# Side-chain swaps in a nanobody against a Thermoanaerobacterales nucleotidyltransferase domain

The starting design was a 122-residue nanobody (VHH) modelled against a polymerase beta nucleotidyltransferase domain-containing protein from Thermoanaerobacterales.

Target sequence: MNAAMIIREKKRNNLIDIGKKYSEIISNVLHPMCAIIIGSVARGDFNDSSDIDVILISDKIPINYKERMKLLYDYVFDAIEPKGYNTEEFKKLYFKNNPISIEAIEKGIVIYDDGIWDKLKKDILSGYVGEIQ

Starting binder: EVQLLESGGGEVQPGGSLRLSCAASGFTISKVRMSWYRQAPGKQREWVSVIFLFDFTRYAESVKGRFTISRDNAKNTLYLQMSSLRAEDTAVYYCTSKLPNSEDDSDGRKYWGQGTLVTVKP

Folding the sequences together gives this model.
């Protein structure tokens, strides 16, 4: 591994650690939850201007949009950009071929998981869509 | 066309104050996340502050209590009121916006202004 690759990997790991810190803090109010980094940090094509896109999935996430946004952003620092979903919302995003859910499953970095992510991935990859059949 | 134009930078003594403006065109600032970043010479850009929907705000620890982000929806303009300025606040300040069609759109585009220079004399 050459020096340039080591430096870039260190930068990526620093961005991931920022996402992990955010996830640890907010998990105190959203447990059980999982958190997945997507976007340029997950793909590896980040630069100094990039957001740290963190997907939070928890059935404790408020349904009311204003309450949800306030909760997610009360803990924001640095370039954290949180997006939050309950498990049914996330499944529906995937069923509708939404880029966020596809990116999370295909290229996402799981940075926190209370056991939600494995079940959710199994449901999605096995074709489970709940009551929408 | 989306454009962001910063202004209000200049030279100031330590402890002084400045108000930066970011005039936005091509979108309505009240409906999106707007942020301030800064970049000192030879350093990486760093996040300063953000204002969200419903005017919720957050600040970097280094500026908390000294800087205030706000917006004037009638003028479609974002502000950063800076007070108790220090030498380490010397930087080019940029406003940014990310314009997703919805919260579900991971492909939202981030837009940057050209920056305005703030110099705090040592």
């Amino acid at each position: 591994m050459n020096a340039a690759m080591i430096i870039r990997e260190k930068k990526r790991n620093n961005l991931i650690d920022i996402g992990k810190k955010y996830s640890e803090i907010i998990s105190n109010v959203l447990h059980p939850m999982c958190a997945i980094i997507i976007g340029s940090v997950a793909r590896g094509d980040f630069n100094d201007s990039s957001d740290i896109d963190v997907i939070l999935i928890s059935d404790k996430i408020p349904i009311n949009y204003k309450e949800r946004m306030k909760l997610l952003y009360d803990y924001v620092f640095d370039a954290i950009e949180p997006k939050g979903y309950n498990t049914e919302e996330f499944k529906k995003l995937y069923f509708k071929n939404n880029p966020i859910s596809i990116e999370a499953i295909e290229k996402g970095i799981v940075i926190y998981d209370d056991g939600i992510w494995d079940k959710l991935k199994k449901d999605i990859l096995s074709g489970y869509v709940g009551e929408i059949q | 066309e989306v454009q962001l134009l910063e202004s209000g930078g200049g030279e100031v003594q330590p402890g002084g104050s400045l108000r930066l403006s970011c005039a936005a065109s091509g979108f309505t600032i009240s409906k999106v996340r707007m942020s301030w970043y800064r970049q000192a010479p030879g350093k990486q850009r760093e996040w300063v502050s953000v204002i969200f929907l419903f005017d919720f705000t957050r600040y970097a620890e280094s500026v908390k209590g000294r800087f205030t982000i706000s917006r004037d929806n009638a003028k479609n303009t974002l502000y950063l009121q800076m007070s108790s300025l220090r030498a380490e606040d010397t930087a080019v300040y940029y406003c940014t916006s990310k314009l997703p069609n919805s919260e579900d759109d991971s492909d939202g585009r981030k837009y940057w202004g050209q920056g305005t220079l703030v110099t705090v004399k040592p």

Numbering runs sequentially along each chain, without an antibody scheme. Structures and outcomes alike were computed rather than measured, with each swap judged from the predicted interface.

The binder's largely hydrophobic CDR2 lay along the target's helical stretch from Tyr65 to Asp74. Its Arg33, Lys98 and Lys110 faced an acidic patch made of target Asp51, Asp53 and Glu81, while Ser106 in CDR3 reached target Ile100 and Glu103. The framework joined in too, with Trp47 against target Phe77 and Asp78, and Arg45 and Trp112 at target Ser49.

## Step 1: R58G

The binder with R58G was a weaker predicted hit than the incumbent, here the starting design. Arg58 in CDR2 had rested against target Asp74 and hydrogen-bonded to the backbone of Asp74 and Val76. The variant could not be placed reliably, but glycine has no side chain to make those bonds, which probably explains the loss.

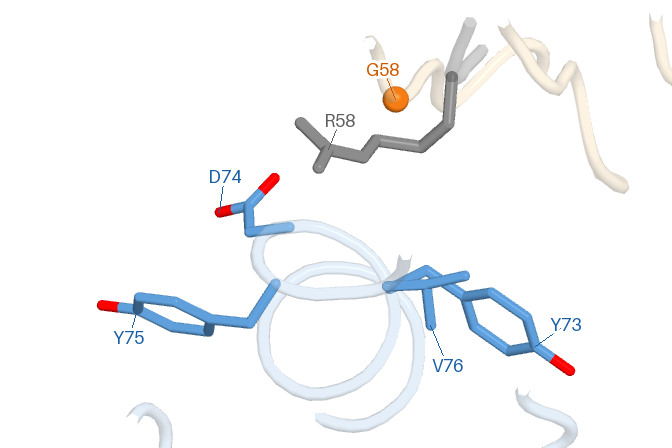
R58G near target Tyr73, Asp74, Tyr75 and Val76, with the old side chain in gray, the new residue in orange and the target's residues in blue. Each close-up shows one of several predicted models, with close polar atoms joined by dashes; some don't hold up in repeat predictions, and the text doesn't count them.

## Step 2: R33V

With R33V made, the binder was expected to bind worse than the incumbent. Arg33 in CDR1 had formed salt bridges with target Asp51 and Glu81 and a hydrogen bond with Tyr73. No dependable pose emerged for the variant. Valine is short and uncharged, so it presumably left those acids short of a partner.

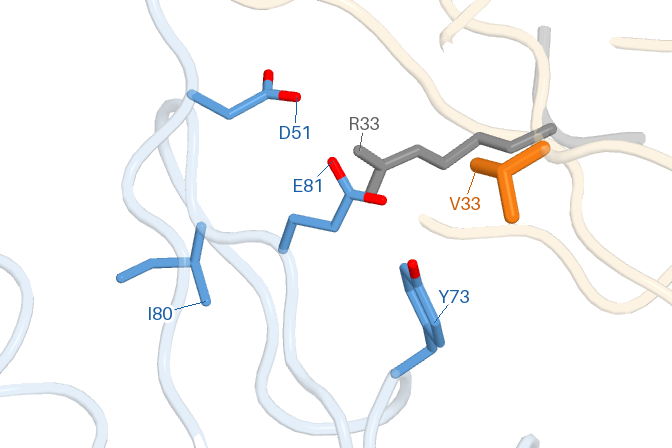
R33V with target Asp51, Tyr73, Ile80 and Glu81.

## Step 3: F54I

According to the prediction, the F54I variant bound worse than the incumbent. Phe54 in CDR2 had lain against target Tyr65 and Lys66. Where isoleucine sat was uncertain, but hydrophobicity alone did not seem to be enough: a branched chain may cover that surface less well than a flat ring.

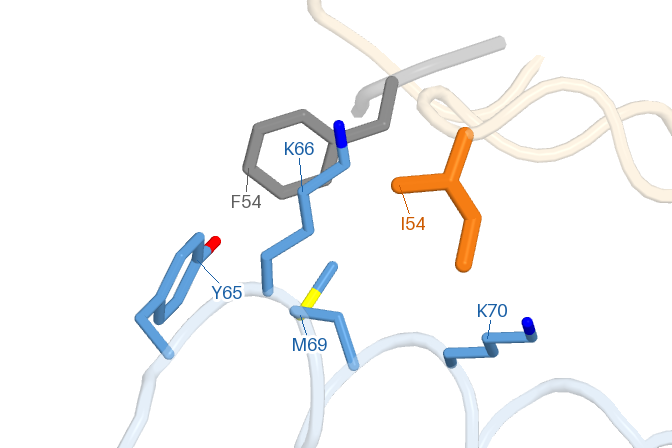
F54I beside target Tyr65, Lys66, Met69 and Lys70.

## Step 4: R58Y

R58Y gave a weaker computed hit than the incumbent. Binder Arg58's hydrogen bonds to the target backbone at Asp74 and Val76 were again at stake, and the new contacts could not be trusted. Since both glycine and bulky tyrosine fell short, the site likely depended on arginine's reach and hydrogen-bond donors.

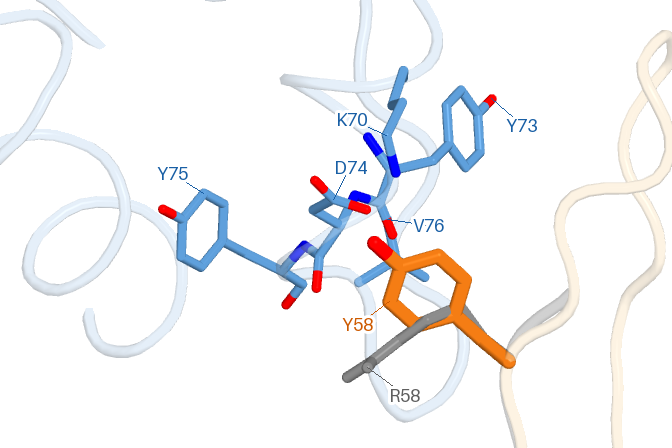
R58Y laid onto the earlier design's pose, with target Lys70, Tyr73, Asp74 and Val76.

## Step 5: F52M

Once F52M was made, predicted binding was worse, so the starting design remained the incumbent. Phe52 in CDR2 had leaned on target Tyr73. The variant had no reliable placement, though a flexible methionine would plausibly be a poor substitute for contact between two aromatic rings.

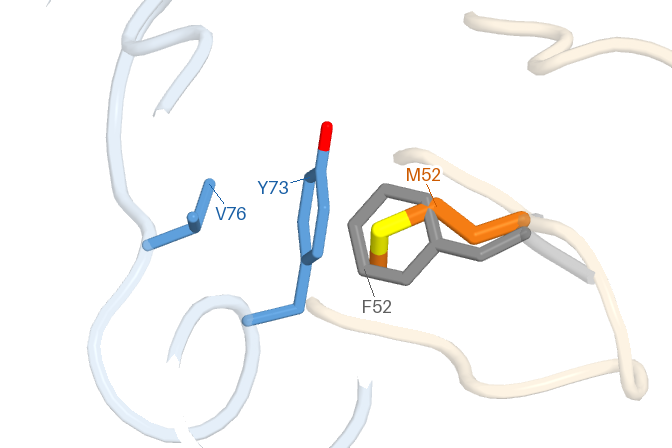
F52M next to target Tyr73 and Val76.

## Step 6: S106V

The prediction had the S106V variant binding better than the incumbent. Ser106 in CDR3 had touched target Ile100 and hydrogen-bonded to Glu103. Valine gave up that bond and nestled against target Ile38, Pro99 and Ile100.

Those neighbors are all nonpolar, so covering them was probably worth more than a hydrogen bond that water could also supply. S106V was carried forward.

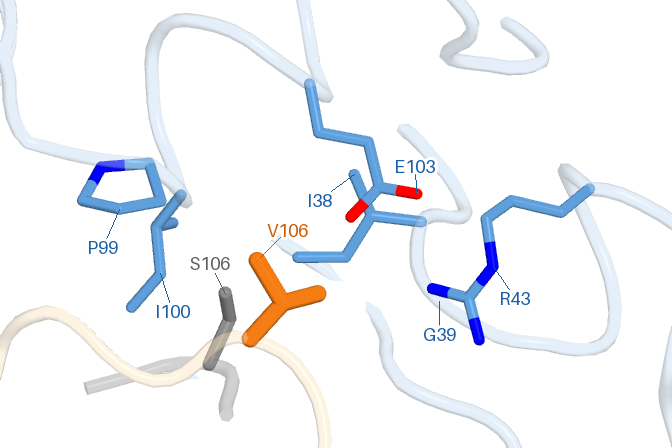
S106V among target Ile38, Pro99, Ile100 and Glu103.

## Step 7: L53Y

The binder with L53Y was modelled as a weaker hit than the new incumbent. Leu53 in CDR2 had sat against target Tyr65. Tyrosine may have been too large or too polar there, but the variant's pose was too uncertain to tell.

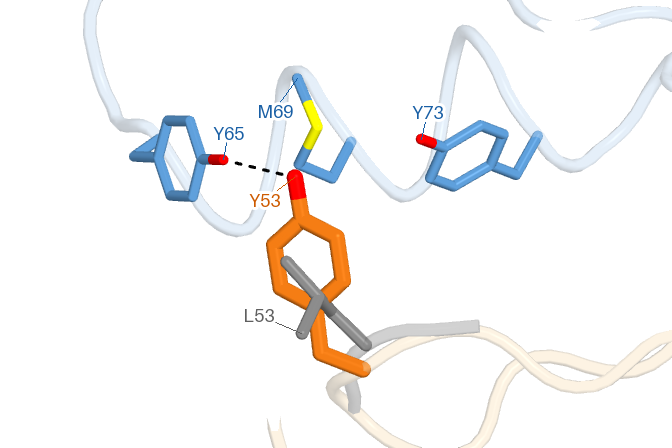
L53Y with target Tyr65, Met69 and Tyr73.

## Step 8: F56M

With F56M in place, the binder was predicted to bind worse than the incumbent. Phe56 in CDR2 had rested on target Lys70, and methionine could not be positioned with confidence. Lysine's long hydrocarbon stem is a useful packing surface, which a rigid ring may have covered better.

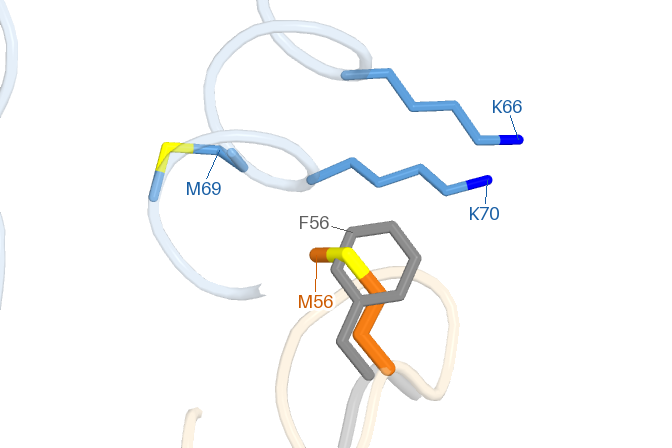
F56M alongside target Lys66, Met69 and Lys70.

## Step 9: K98Y

By the prediction, the K98Y variant bound far worse than the incumbent. Lys98 in CDR3 had made salt bridges with target Asp51, Asp53 and Glu81, despite the like charge of target Lys83 nearby. No trustworthy pose was found for the variant. Removing a positive charge from this acidic cluster is the likeliest cause of the large drop.

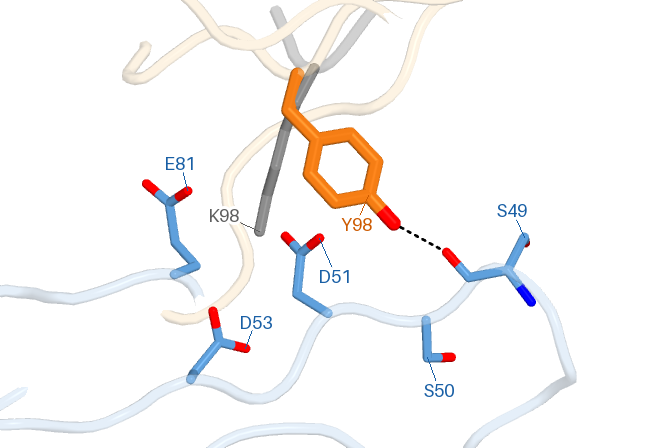
K98Y facing target Ser49, Asp51, Asp53 and Glu81.

## Step 10: F54M

F54M produced a far weaker predicted hit than the incumbent. It removed the binder ring that had covered target Tyr65 and Lys66, and the resulting arrangement was unclear. Like isoleucine, methionine is hydrophobic but not flat, which again suggested that shape mattered here.

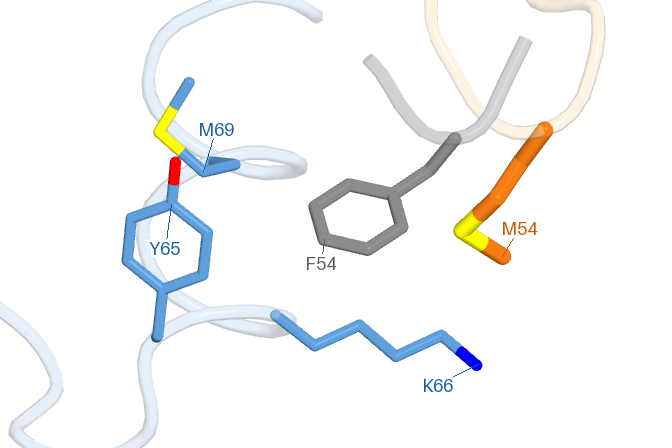
F54M near target Tyr65, Lys66 and Met69.

## Step 11: D107L

With D107L made, the binder was expected to bind about as well as the incumbent. Asp107 in CDR3 had touched target Gly39, hydrogen-bonded to the Ser40 backbone and formed a salt bridge with Arg43, while sitting near the like-charged Asp53. Leucine instead contacted target Ile38, Asp53 and Ile100, and binder Val106 lost its contact with target Ile38.

New packing and relief from repulsion apparently just offset what was given up. The swap was not kept.

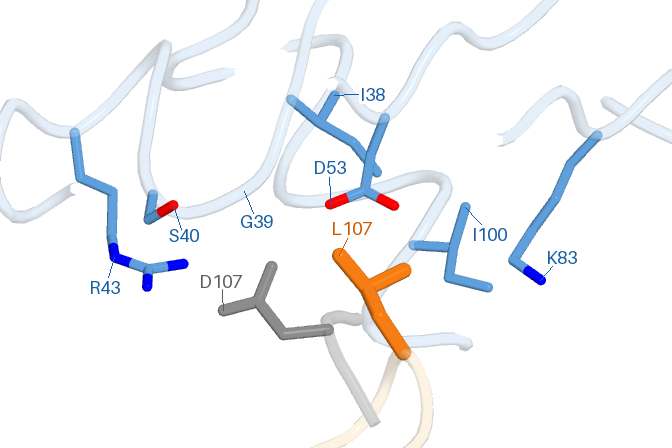
D107L among target Ile38, Gly39, Ser40, Arg43, Asp53 and Ile100.

## Step 12: F54Y

As computed, the F54Y variant bound worse than the incumbent. Tyrosine kept the ring that binder Phe54 had set against target Tyr65 and Lys66, adding only a hydroxyl, yet it yielded no convincing pose. The extra length or polarity may have been unwelcome, so aromaticity alone did not seem sufficient either.

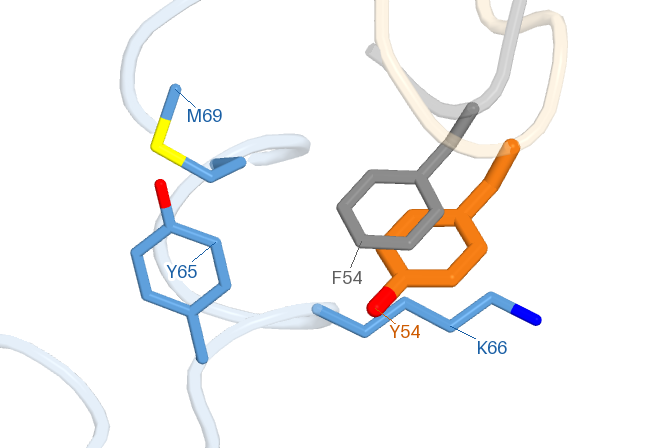
F54Y beside target Tyr65, Lys66 and Met69.

## Step 13: P100Y

The binder with P100Y was a stronger predicted hit than the incumbent. Pro100 in CDR3 had made no consistent contact with the target, whereas tyrosine lay against target Lys83 and hydrogen-bonded to it.

Tyrosine suits lysine, offering a ring for the stem and a hydroxyl for the amine. That probably helped, although removing proline may also have freed the loop to adjust. P100Y joined S106V in the incumbent.

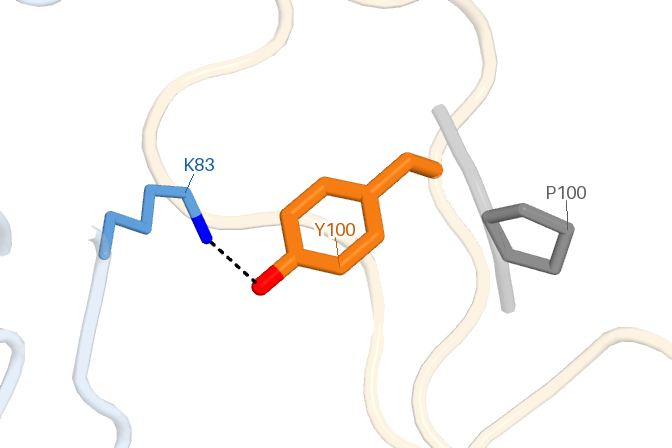
P100Y with target Lys83.

## Step 14: K98R

After K98R was made, the binder was predicted to bind far better than the incumbent. In that incumbent, Lys98 had pressed against target Asp51 and formed salt bridges with Asp51 and Asp53. Arginine made the same contacts, while binder Tyr100 lost its packing against target Lys83.

The contacts therefore do not explain so large a gain. Arginine's broad guanidinium group might meet the carboxylates with better geometry, but that is conjecture. K98R was carried forward with S106V and P100Y.

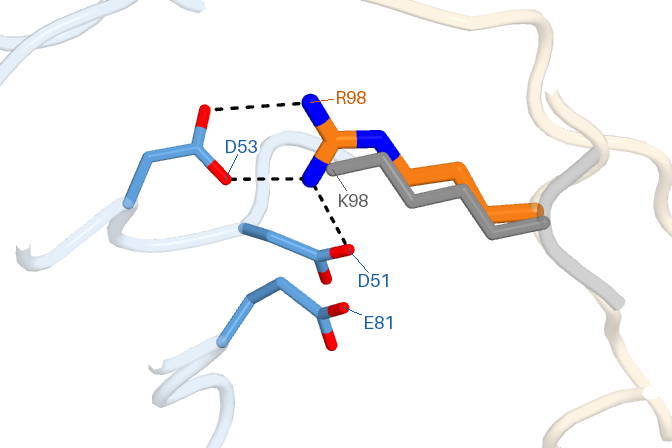
K98R facing target Asp51, Asp53 and Glu81.

## Step 15: F54Q

According to the prediction, the F54Q variant bound worse than the incumbent, and it was dropped. Where binder Phe54 had covered target Tyr65 and Lys66, glutamine only grazed Lys66. Elsewhere, binder Phe56 lost target Lys66 and picked up Tyr73, binder Phe52 gained target Met69, and binder Arg98 added a salt bridge to target Glu81.

These gains apparently could not repay the lost ring. Together with isoleucine, methionine and tyrosine, the result pointed to a site suited to a flat, wholly nonpolar side chain.

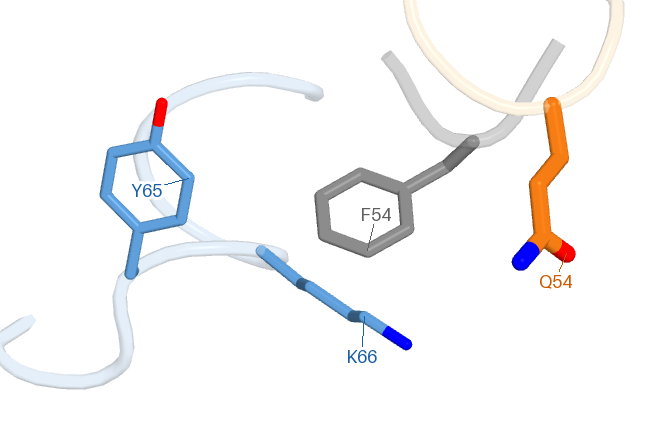
F54Q next to target Tyr65 and Lys66.

## The final design: K98R, P100Y and S106V

The best design overall carried three CDR3 swaps. It had a confidently modelled interface and was predicted to bind far better than the start.

Final binder: EVQLLESGGGEVQPGGSLRLSCAASGFTISKVRMSWYRQAPGKQREWVSVIFLFDFTRYAESVKGRFTISRDNAKNTLYLQMSSLRAEDTAVYYCTSRLYNSEDDVDGRKYWGQGTLVTVKP

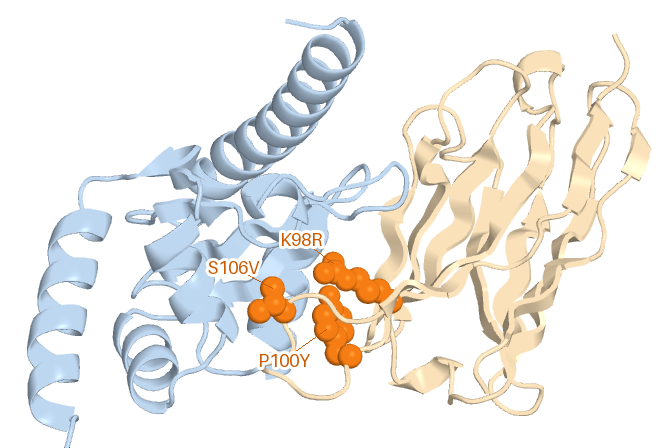
The whole final complex, with the target in pale blue, the binder in pale orange and the K98R, P100Y and S106V side chains as orange spheres.

## What this target wants from a binder

The predictions favored positive charge against the target's Asp51, Asp53 and Glu81, supplied by binder Arg33, Arg98 and Lys110. At binder position 98, arginine did far better than lysine. Along the target's helix, they favored phenylalanine at binder positions 52, 54 and 56, with Arg58 bonding to the target backbone.

In CDR3, they preferred a small hydrophobic valine at 106, against target Pro99 and Ile100, and tyrosine at 100, near target Lys83. Binder position 107 accepted aspartate or leucine about equally. The framework contacts from Arg45, Trp47 and Trp112 persisted but were never tested.

On these predictions, the things to avoid were uncharged replacements at binder positions 33, 58 and 98, tyrosine at 53, and trading away the CDR2 phenylalanines, even for something as close as tyrosine at 54.